# Substitutions in a nanobody against RNA 2',3'-cyclic phosphodiesterase

Our target was RNA 2',3'-cyclic phosphodiesterase from Bacillota.

Target sequence: MRLFISIQFPAPMIKALEAFQSRLKASSVEGYFAVWENLHLTLAFIGDYGAPDAVMDVIESVPFEPMTMKLHGMGNFGELYWAGIEQNAGLENYVKRLRRALVEHKIPYDRKRFYPHITVVRKAIFHGRTILPEVEPPQGEMVIEHISLMRSERGKHGMIYTEIGRT

Starting nanobody, numbered sequentially: QVQLVESGGGLVQPGGRLRLSCAASGFTFKDYIMQWYRQSPGTERELVAAISMSGRGTDYGDSVKGRFTISRDNAKTTVYLEMNSLKPEDTATYYCSADGEYDEYWGRGTQVTVSS

Predicted starting complex, target first:
């Protein structure tokens, strides 16, 4: 079972991100635009793991206080275009505590530096694959109240993400 | 069943021209990025050209820029590679590829040989 820990978005955030995707399309960006159901912010990618209840217990064991998250900027990792968030020390500190708890319970996760980003287009093409278009980044904010455990599956028409737990 | 069938390869003299075609079926062609790759014996496949779903966005390998042109016809579900000013180093098997978000499909390839 492929697992990841994420923040899921309310409708206003989804609308802001979809509007951003529309601006990218209007600027002649092509590629694989994330469907609204798949828009999220990953906190930790676990990958294949056989005990999802153990992961959920770890998430529940790490205190989380609600905080505001704001969309800020845009960027790319090669052909992957993303929306950013404003620096958030509370979220960064939470992710550090979450990662420590995963290690303590011997749950492997992708140990790359936490660099919050919201994927909006994969395999993007715009005047060559390395050029980021000049469009207005998305604006929006939300209160993070819940942490979600997600299952990732490959479906017939792309990735299917299923929430299998939340705080 | 997905199929990609390349054609138009052959033997040509240096400085010559060829036009490759790749007929596609078994998937929604207009929704896929299409690519041409090539491979010589003992080497890894290298990207030659890529084209966006609409055909308006293109990218090329450095060694073929200005000489090769990728295009597509979504109504005919076909992608093309126009090859001009051919050189002996362009000798390779050329493969058509459909590069999806999480999947990819490959043709069997067509041989291009550039020799005197």
């Amino acid at each position: 079972m492929r697992l990841f820990i994420s923040i899921q978005f309310p409708a206003p955030m989804i609308k802001a991100l979809e509007a951003f995707q529309s601006r990218l399309k209007a600027s002649s960006v092509e590629g694989y635009f994330a469907v609204w159901e798949n828009l999220h912010l990953t906190l930790a990618f676990i990958g294949d793991y056989g005990a999802p209840d153990a992961v959920m217990d770890v998430i529940e064991s790490v205190p989380f206080e609600p905080m505001t998250m704001k969309l800020h900027g845009m960027g790319n990792f090669g052909e992957l275009y993303w929306a950013g968030i404003e620096q958030n020390a509370g979220l960064e500190n939470y992710v550090k505590r979450l990662r420590r708890a995963l290690v303590e319970h011997k749950i492997p996760y992708d140990r790359k530096r936490f660099y919050p980003h919201i994927t909006v287009v994969r395999k993007a093409i715009f005047h060559g694959r390395t050029i980021l278009p000049e469009v207005e980044p998305p604006q929006g904010e939300m209160v993070i109240e819940h942490i979600s455990l997600m299952r990732s599956e490959r479906g017939k028409h792309g990735m299917i993400y299923t929430e299998i737990g939340r705080t | 069943q997905v199929q990609l069938v390349e054609s138009g390869g052959g033997l040509v003299q240096p400085g010559g021209r060829l036009r490759l075609s790749c007929a596609a079926s078994g998937f929604t062609f207009k929704d896929y990025i299409m690519q041409w790759y090539r491979q010589s014996p003992g080497t890894e496949r290298e990207l030659v050209a890529a084209i966006s779903m609409s055909g308006r966005g293109t990218d090329y390998g450095d060694s073929v820029k200005g000489r090769f042109t990728i295009s597509r016809d979504n109504a005919k579900t076909t992608v093309y590679l126009e090859m001009n000013s051919l050189k002996p180093e362009d000798t390779a098997t050329y493969y058509c590829s459909a590069d999806g978000e999480y999947d990819e499909y490959w043709g069997r390839g067509t041989q291009v040989t550039v020799s005197s």

Every structure and binding effect here was computed, and none was measured.

## Met53→Arg and Gly57→Pro

We begin in the binder's CDR2 loop with Met53→Arg and Gly57→Pro, where the result was a large loss of predicted binding relative to the start. Met53 had rested against target Gly31 and Tyr32, with a backbone hydrogen bond to target Glu30, which Gly57 only grazed. The variant could not be placed reliably on the target. Proline may have strained the loop, but neither substitution was tested alone.

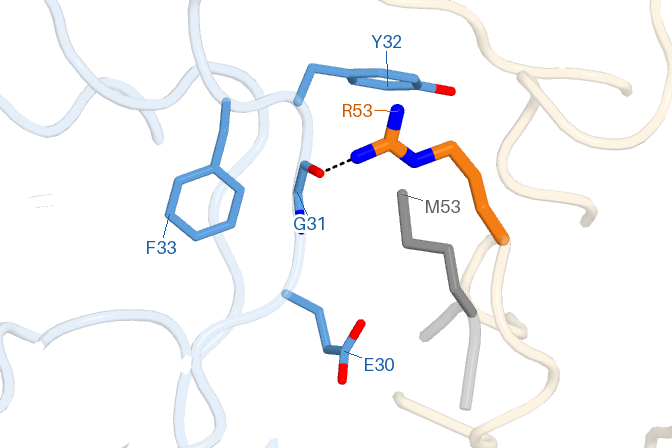
Met53→Arg near target Glu30, Gly31 and Tyr32, with the old side chain gray, the new one orange and target residues blue. Only one of the repeated predictions is pictured each time, with dashes for its possible hydrogen bonds; some don't hold up in repeat predictions, and the text doesn't count them.

## Met53→Arg, Ser54→His and Asp99→Tyr

In the variant with Met53→Arg, Ser54→His and Asp99→Tyr, predicted recognition of the target was poorer. His54 lost serine's hydrogen bonds to target Glu30, and Tyr99, in CDR3, lost aspartate's salt bridge to target Lys123. New bonds formed from Arg53 to the backbone of target Gly31, from Tyr99 to target Glu79 and from Arg56 to target Glu30, but apparently did not compensate.

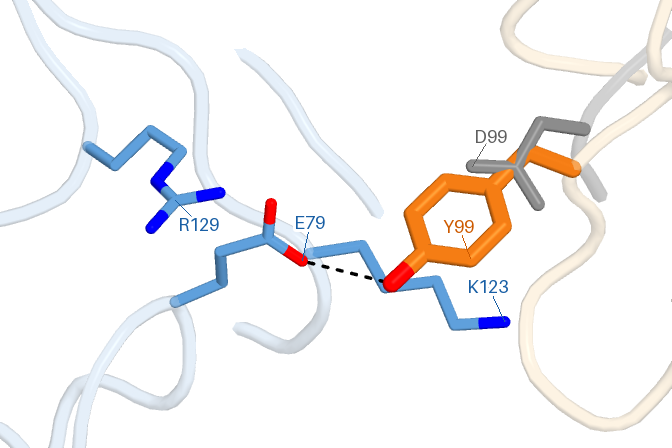
Asp99→Tyr beside target Glu79, Lys123 and Arg129.

## Gly100→Asn and Tyr102→Phe

Gly100→Asn with Tyr102→Phe rendered the modelled nanobody far less potent at binding. In CDR3, Gly100 had made a backbone hydrogen bond to target Lys123, while Tyr102 had hydrogen-bonded to target Arg122 and lain against target Arg154, Gly158 and Met159. No dependable complex emerged to show whether the added side chain or the missing hydroxyl mattered.

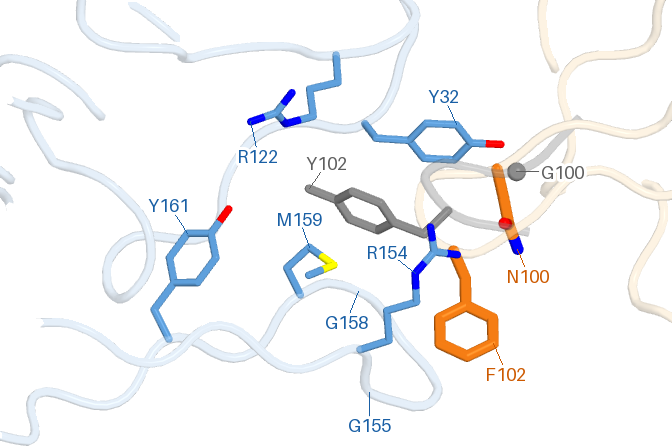
Tyr102→Phe and Gly100→Asn near target Tyr32, Arg122 and Arg154.

## Ile33→Leu and Gln35→Trp

Predicted binding with Ile33→Leu and Gln35→Trp worsened sharply. In CDR1, Ile33 had nestled against target Tyr32, Lys123 and Ile125, whereas Gln35 hardly reached target Arg129. The new contacts were uncertain, but leucine's different branching or tryptophan's bulk could have spoiled a close fit.

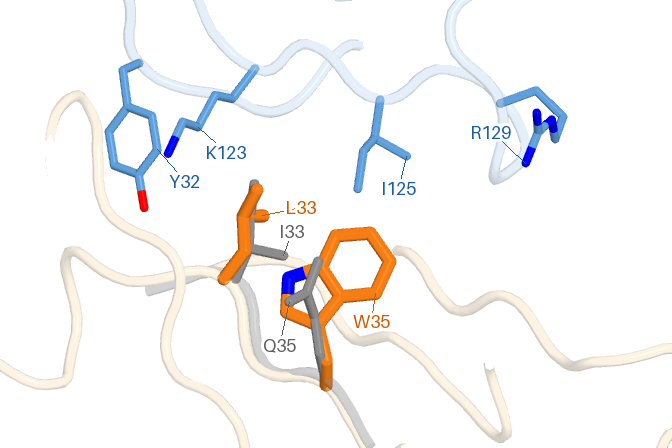
Ile33→Leu and Gln35→Trp with target Tyr32, Lys123, Ile125 and Arg129.

## Gly100→Lys, Tyr102→Trp and Asp103→Asn

Taken together, Gly100→Lys, Tyr102→Trp and Asp103→Asn appeared to disfavor computed binding strongly. Notice the charges: this stretch of CDR3 had faced target Arg122, Lys123 and Arg154, and it now gained a base and lost an acid. Repulsion or crowding was plausible, though there was no trustworthy structure to check.

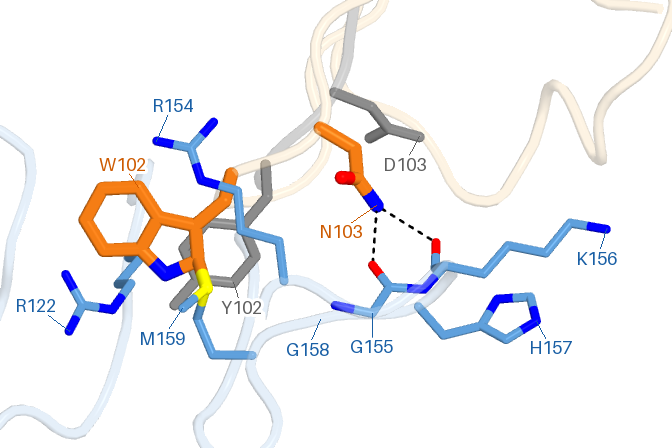
Tyr102→Trp and Asp103→Asn near target Arg122, Arg154 and Met159.

## Gly100→Ser, Glu101→Asp and Tyr102→Gly

Gly100→Ser, Glu101→Asp and Tyr102→Gly were predicted to impair binding severely. Glu101 had leaned on target Tyr32 and Arg122, and Tyr102's ring had covered the neighboring patch. Removing that ring may have cost packing, but the variant's position was too uncertain to tell.

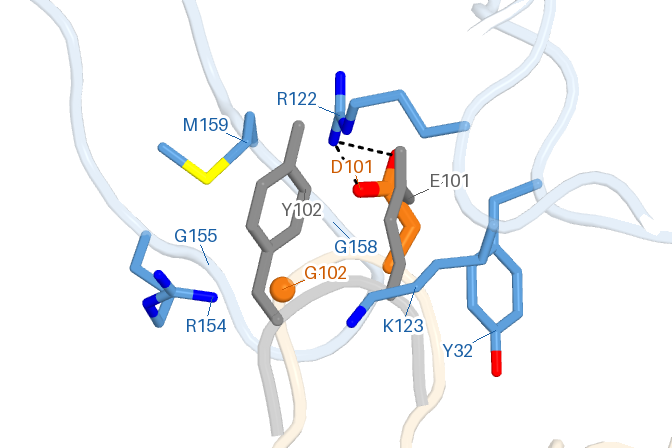
Glu101→Asp and Tyr102→Gly with target Tyr32, Arg122 and Arg154.

## Tyr32→Thr, Ile33→Phe and Tyr102→Leu

For binder substitutions Tyr32→Thr, Ile33→Phe and Tyr102→Leu, the result was a large loss of predicted binding. The binder's Tyr32 had only brushed the target's Tyr32, but Ile33 and Tyr102 had both been well packed. Reshaping both at once may explain why no convincing complex formed.

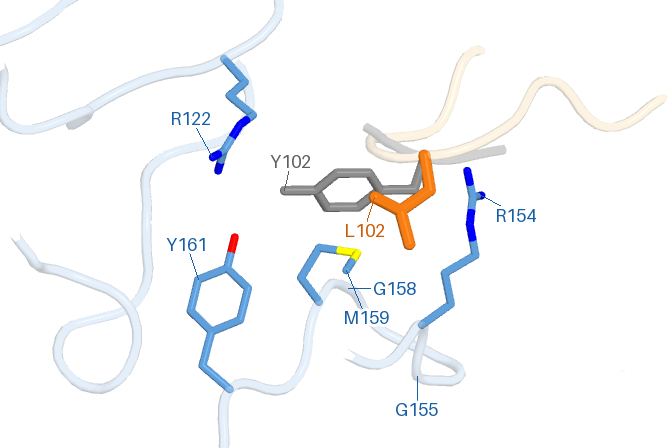
Tyr102→Leu beside target Arg122, Arg154, Gly158 and Met159.

## Asp31→Glu, Ser54→Arg and Asp59→Leu

In the variant with Asp31→Glu, Ser54→Arg and Asp59→Leu, predicted recognition of the target was better. Asp59 had scarcely met target Arg129, whereas Leu59 settled against target Ile125, Gly128 and Arg129, suggesting that a nonpolar side chain suited this patch. Arg54 gave up serine's side-chain hydrogen bond to target Glu30, but lay against that residue and kept the backbone bond. Glu31, in CDR1, stayed peripheral.

Neighbors responded too. Binder Arg56 gained packing against target Ser28 and Glu30 and a backbone hydrogen bond to Glu30, while Met53 lost its own. We cannot credit any single substitution, and all three were carried forward as the best design so far.

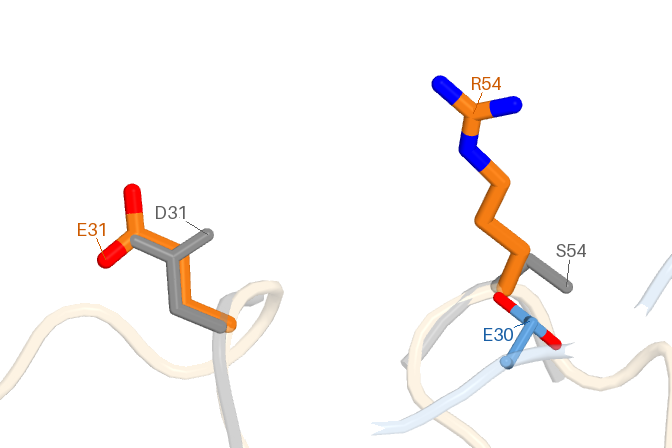
Ser54→Arg and Asp31→Glu with target Glu30.

## Met53→Arg, Asp99→Tyr and Tyr102→Val

Met53→Arg, Asp99→Tyr and Tyr102→Val left the modelled binder far less potent than the best design so far. Tyrosine could not reproduce Asp99's salt bridge to target Lys123, and valine offered less surface than Tyr102 had laid against target Arg154, Gly158 and Met159. Without a reliable structure, these remained only possible causes.

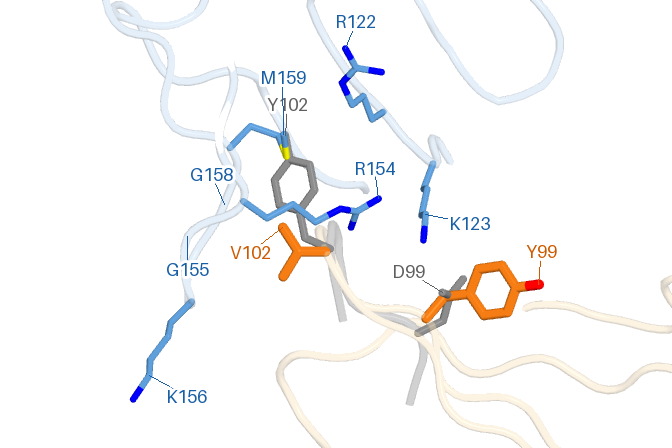
Tyr102→Val and Asp99→Tyr near target Lys123, Arg154 and Met159.

## Tyr32→Leu, Ile33→Phe and Gly100→Asp

Computed binding with binder substitutions Tyr32→Leu, Ile33→Phe and Gly100→Asp worsened greatly. Ile33 and Gly100 had both contacted target Lys123. You might expect an acid to suit that lysine, yet no clear binding arrangement emerged, perhaps because the larger side chains lacked room.

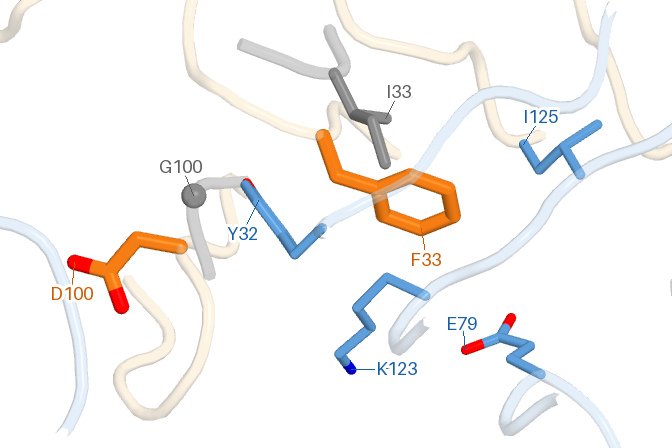
Ile33→Phe and Gly100→Asp among target Tyr32, Glu79, Lys123 and Ile125.

## Gly100→His, Glu101→Pro and Tyr102→Phe

As a group, Gly100→His, Glu101→Pro and Tyr102→Phe appeared to disfavor predicted binding strongly. His100 lay against target Tyr32 but lost glycine's backbone hydrogen bond to target Lys123. Pro101 touched target Tyr32, Arg122 and Lys123, and Phe102 kept the backbone bond to target Arg154 while losing target Gly158.

Elsewhere, Asp103 gained a salt bridge to target Arg154, Met53 regained its bond to target Glu30, and Arg56 left target Ser28. The lost backbone bond at position 100 may have outweighed the additions.

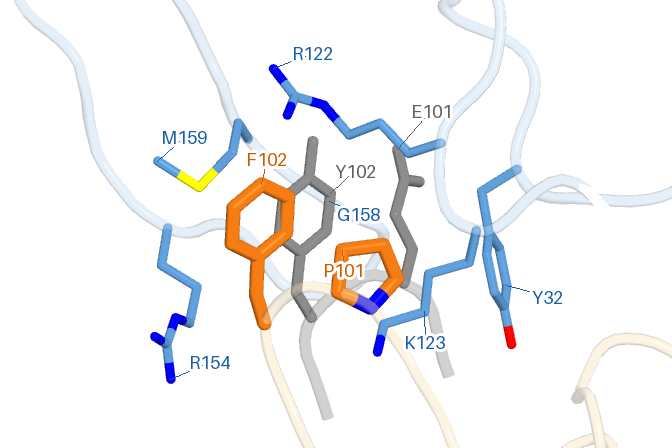
Tyr102→Phe and Glu101→Pro with target Tyr32, Arg122, Lys123 and Arg154.

## Arg54→Ser, Gly100→Trp and Tyr102→Phe

Arg54→Ser, Gly100→Trp and Tyr102→Phe were predicted to impair binding badly. Serine had already been accommodated beside target Glu30 in the starting design, so suspicion fell more on tryptophan, which replaced the tiny glycine at target Lys123. The modelled complex was too uncertain to confirm this.

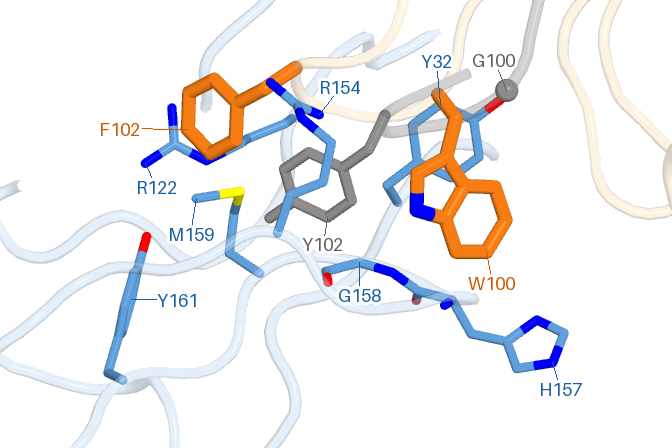
Tyr102→Phe and Gly100→Trp near target Tyr32, Arg122 and Arg154.

## Arg54→Tyr and Arg56→Tyr

For Arg54→Tyr with Arg56→Tyr, predicted binding was roughly on par with the best design so far. Both tyrosines kept the packing and backbone hydrogen bonds to target Glu30, and Tyr56 still reached target Ser28. Positive charge therefore seemed dispensable here. The substitutions were not carried forward.

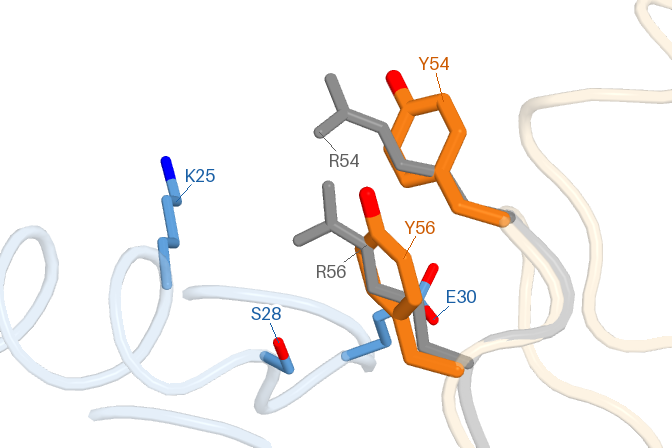
Arg56→Tyr and Arg54→Tyr beside target Lys25, Ser28 and Glu30.

## Ser52→Asn and Arg56→Val

In the variant with Ser52→Asn and Arg56→Val, predicted recognition was far poorer. Ser52 had hydrogen-bonded to target Glu30 while tucked against target Ile125. Asparagine may have been too large there, or valine too short to replace Arg56 along target Ser28 and Glu30. No credible placement was found to settle the question.

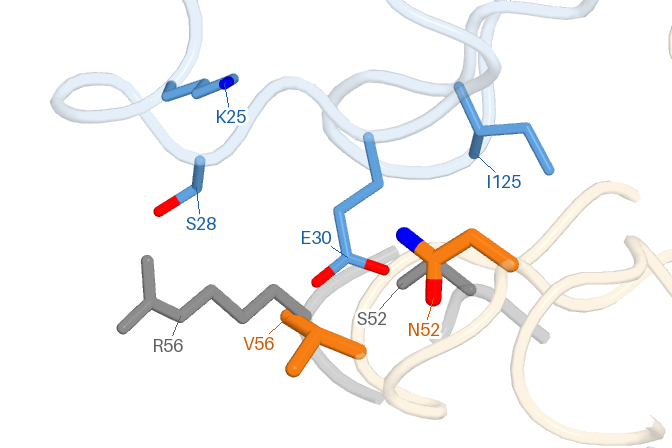
Ser52→Asn and Arg56→Val with target Ser28, Glu30 and Ile125.

## Glu101→Asp and Tyr102→Phe

Glu101→Asp with Tyr102→Phe made the modelled binder more potent than the best design so far. In that design, neither Glu101 nor Tyr102 still held target Arg122. Now the shorter Asp101 formed a salt bridge with it while staying against target Tyr32. Phe102 packed against target Arg122, Gly158 and Met159 and kept the backbone bond to target Arg154, and Met53 recovered its backbone bond to target Glu30.

Both substitutions were kept. We had seen each in much poorer variants, but always alongside a replacement of Gly100, which suggested that the glycine mattered.

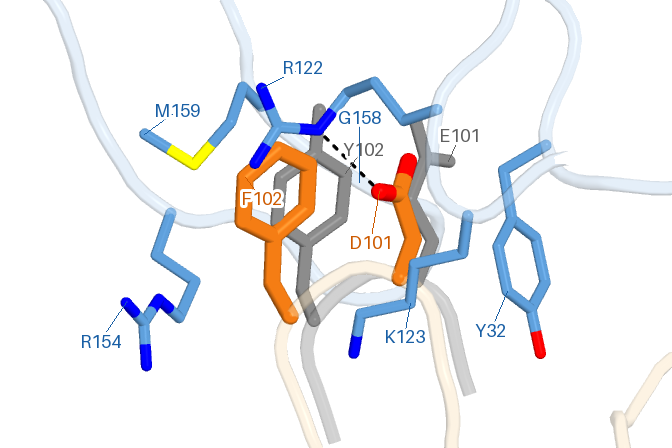
Tyr102→Phe and Glu101→Asp with target Tyr32, Arg122, Arg154 and Met159.

## What this target wants from a binder

The best design overall combined Asp31→Glu, Ser54→Arg, Asp59→Leu, Glu101→Asp and Tyr102→Phe. Its predicted binding was far better than the start's, and its interface was modelled with confidence.

Final sequence: QVQLVESGGGLVQPGGRLRLSCAASGFTFKEYIMQWYRQSPGTERELVAAISMRGRGTLYGDSVKGRFTISRDNAKTTVYLEMNSLKPEDTATYYCSADGDFDEYWGRGTQVTVSS

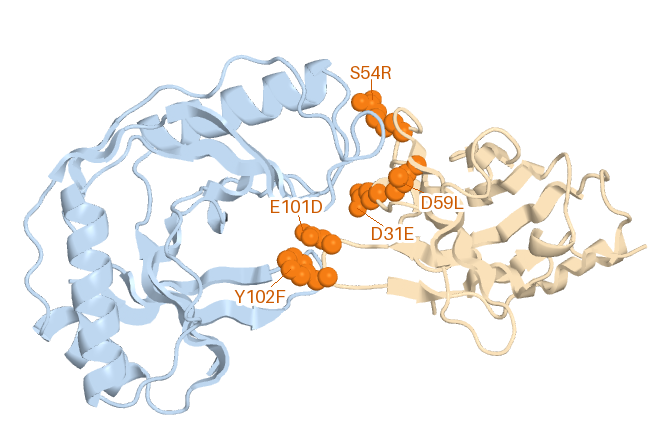
The whole final complex, with the target pale blue, the binder pale orange and side chains that differ from the start as orange spheres.

In CDR3, the predictions favored aspartates at 99 and 101, paired with target Lys123 and Arg122, with glycine between them and phenylalanine at 102 against target Gly158 and Met159. In CDR1, they favored keeping Ile33 against target Tyr32, Lys123 and Ile125.

In CDR2, they favored hydrogen bonds around target Glu30, from a small Ser52 and through backbone contacts at Met53 and positions 54 and 56, where paired arginines or tyrosines served about equally. Nonpolar Leu59 extended the packing to target Gly128 and Arg129.

They argued against replacing Gly100, reshaping Ile33, removing Asp99's charge, putting arginine at 53 or losing the ring at 102. Each of those changes came with others, so these cautions remain inferences.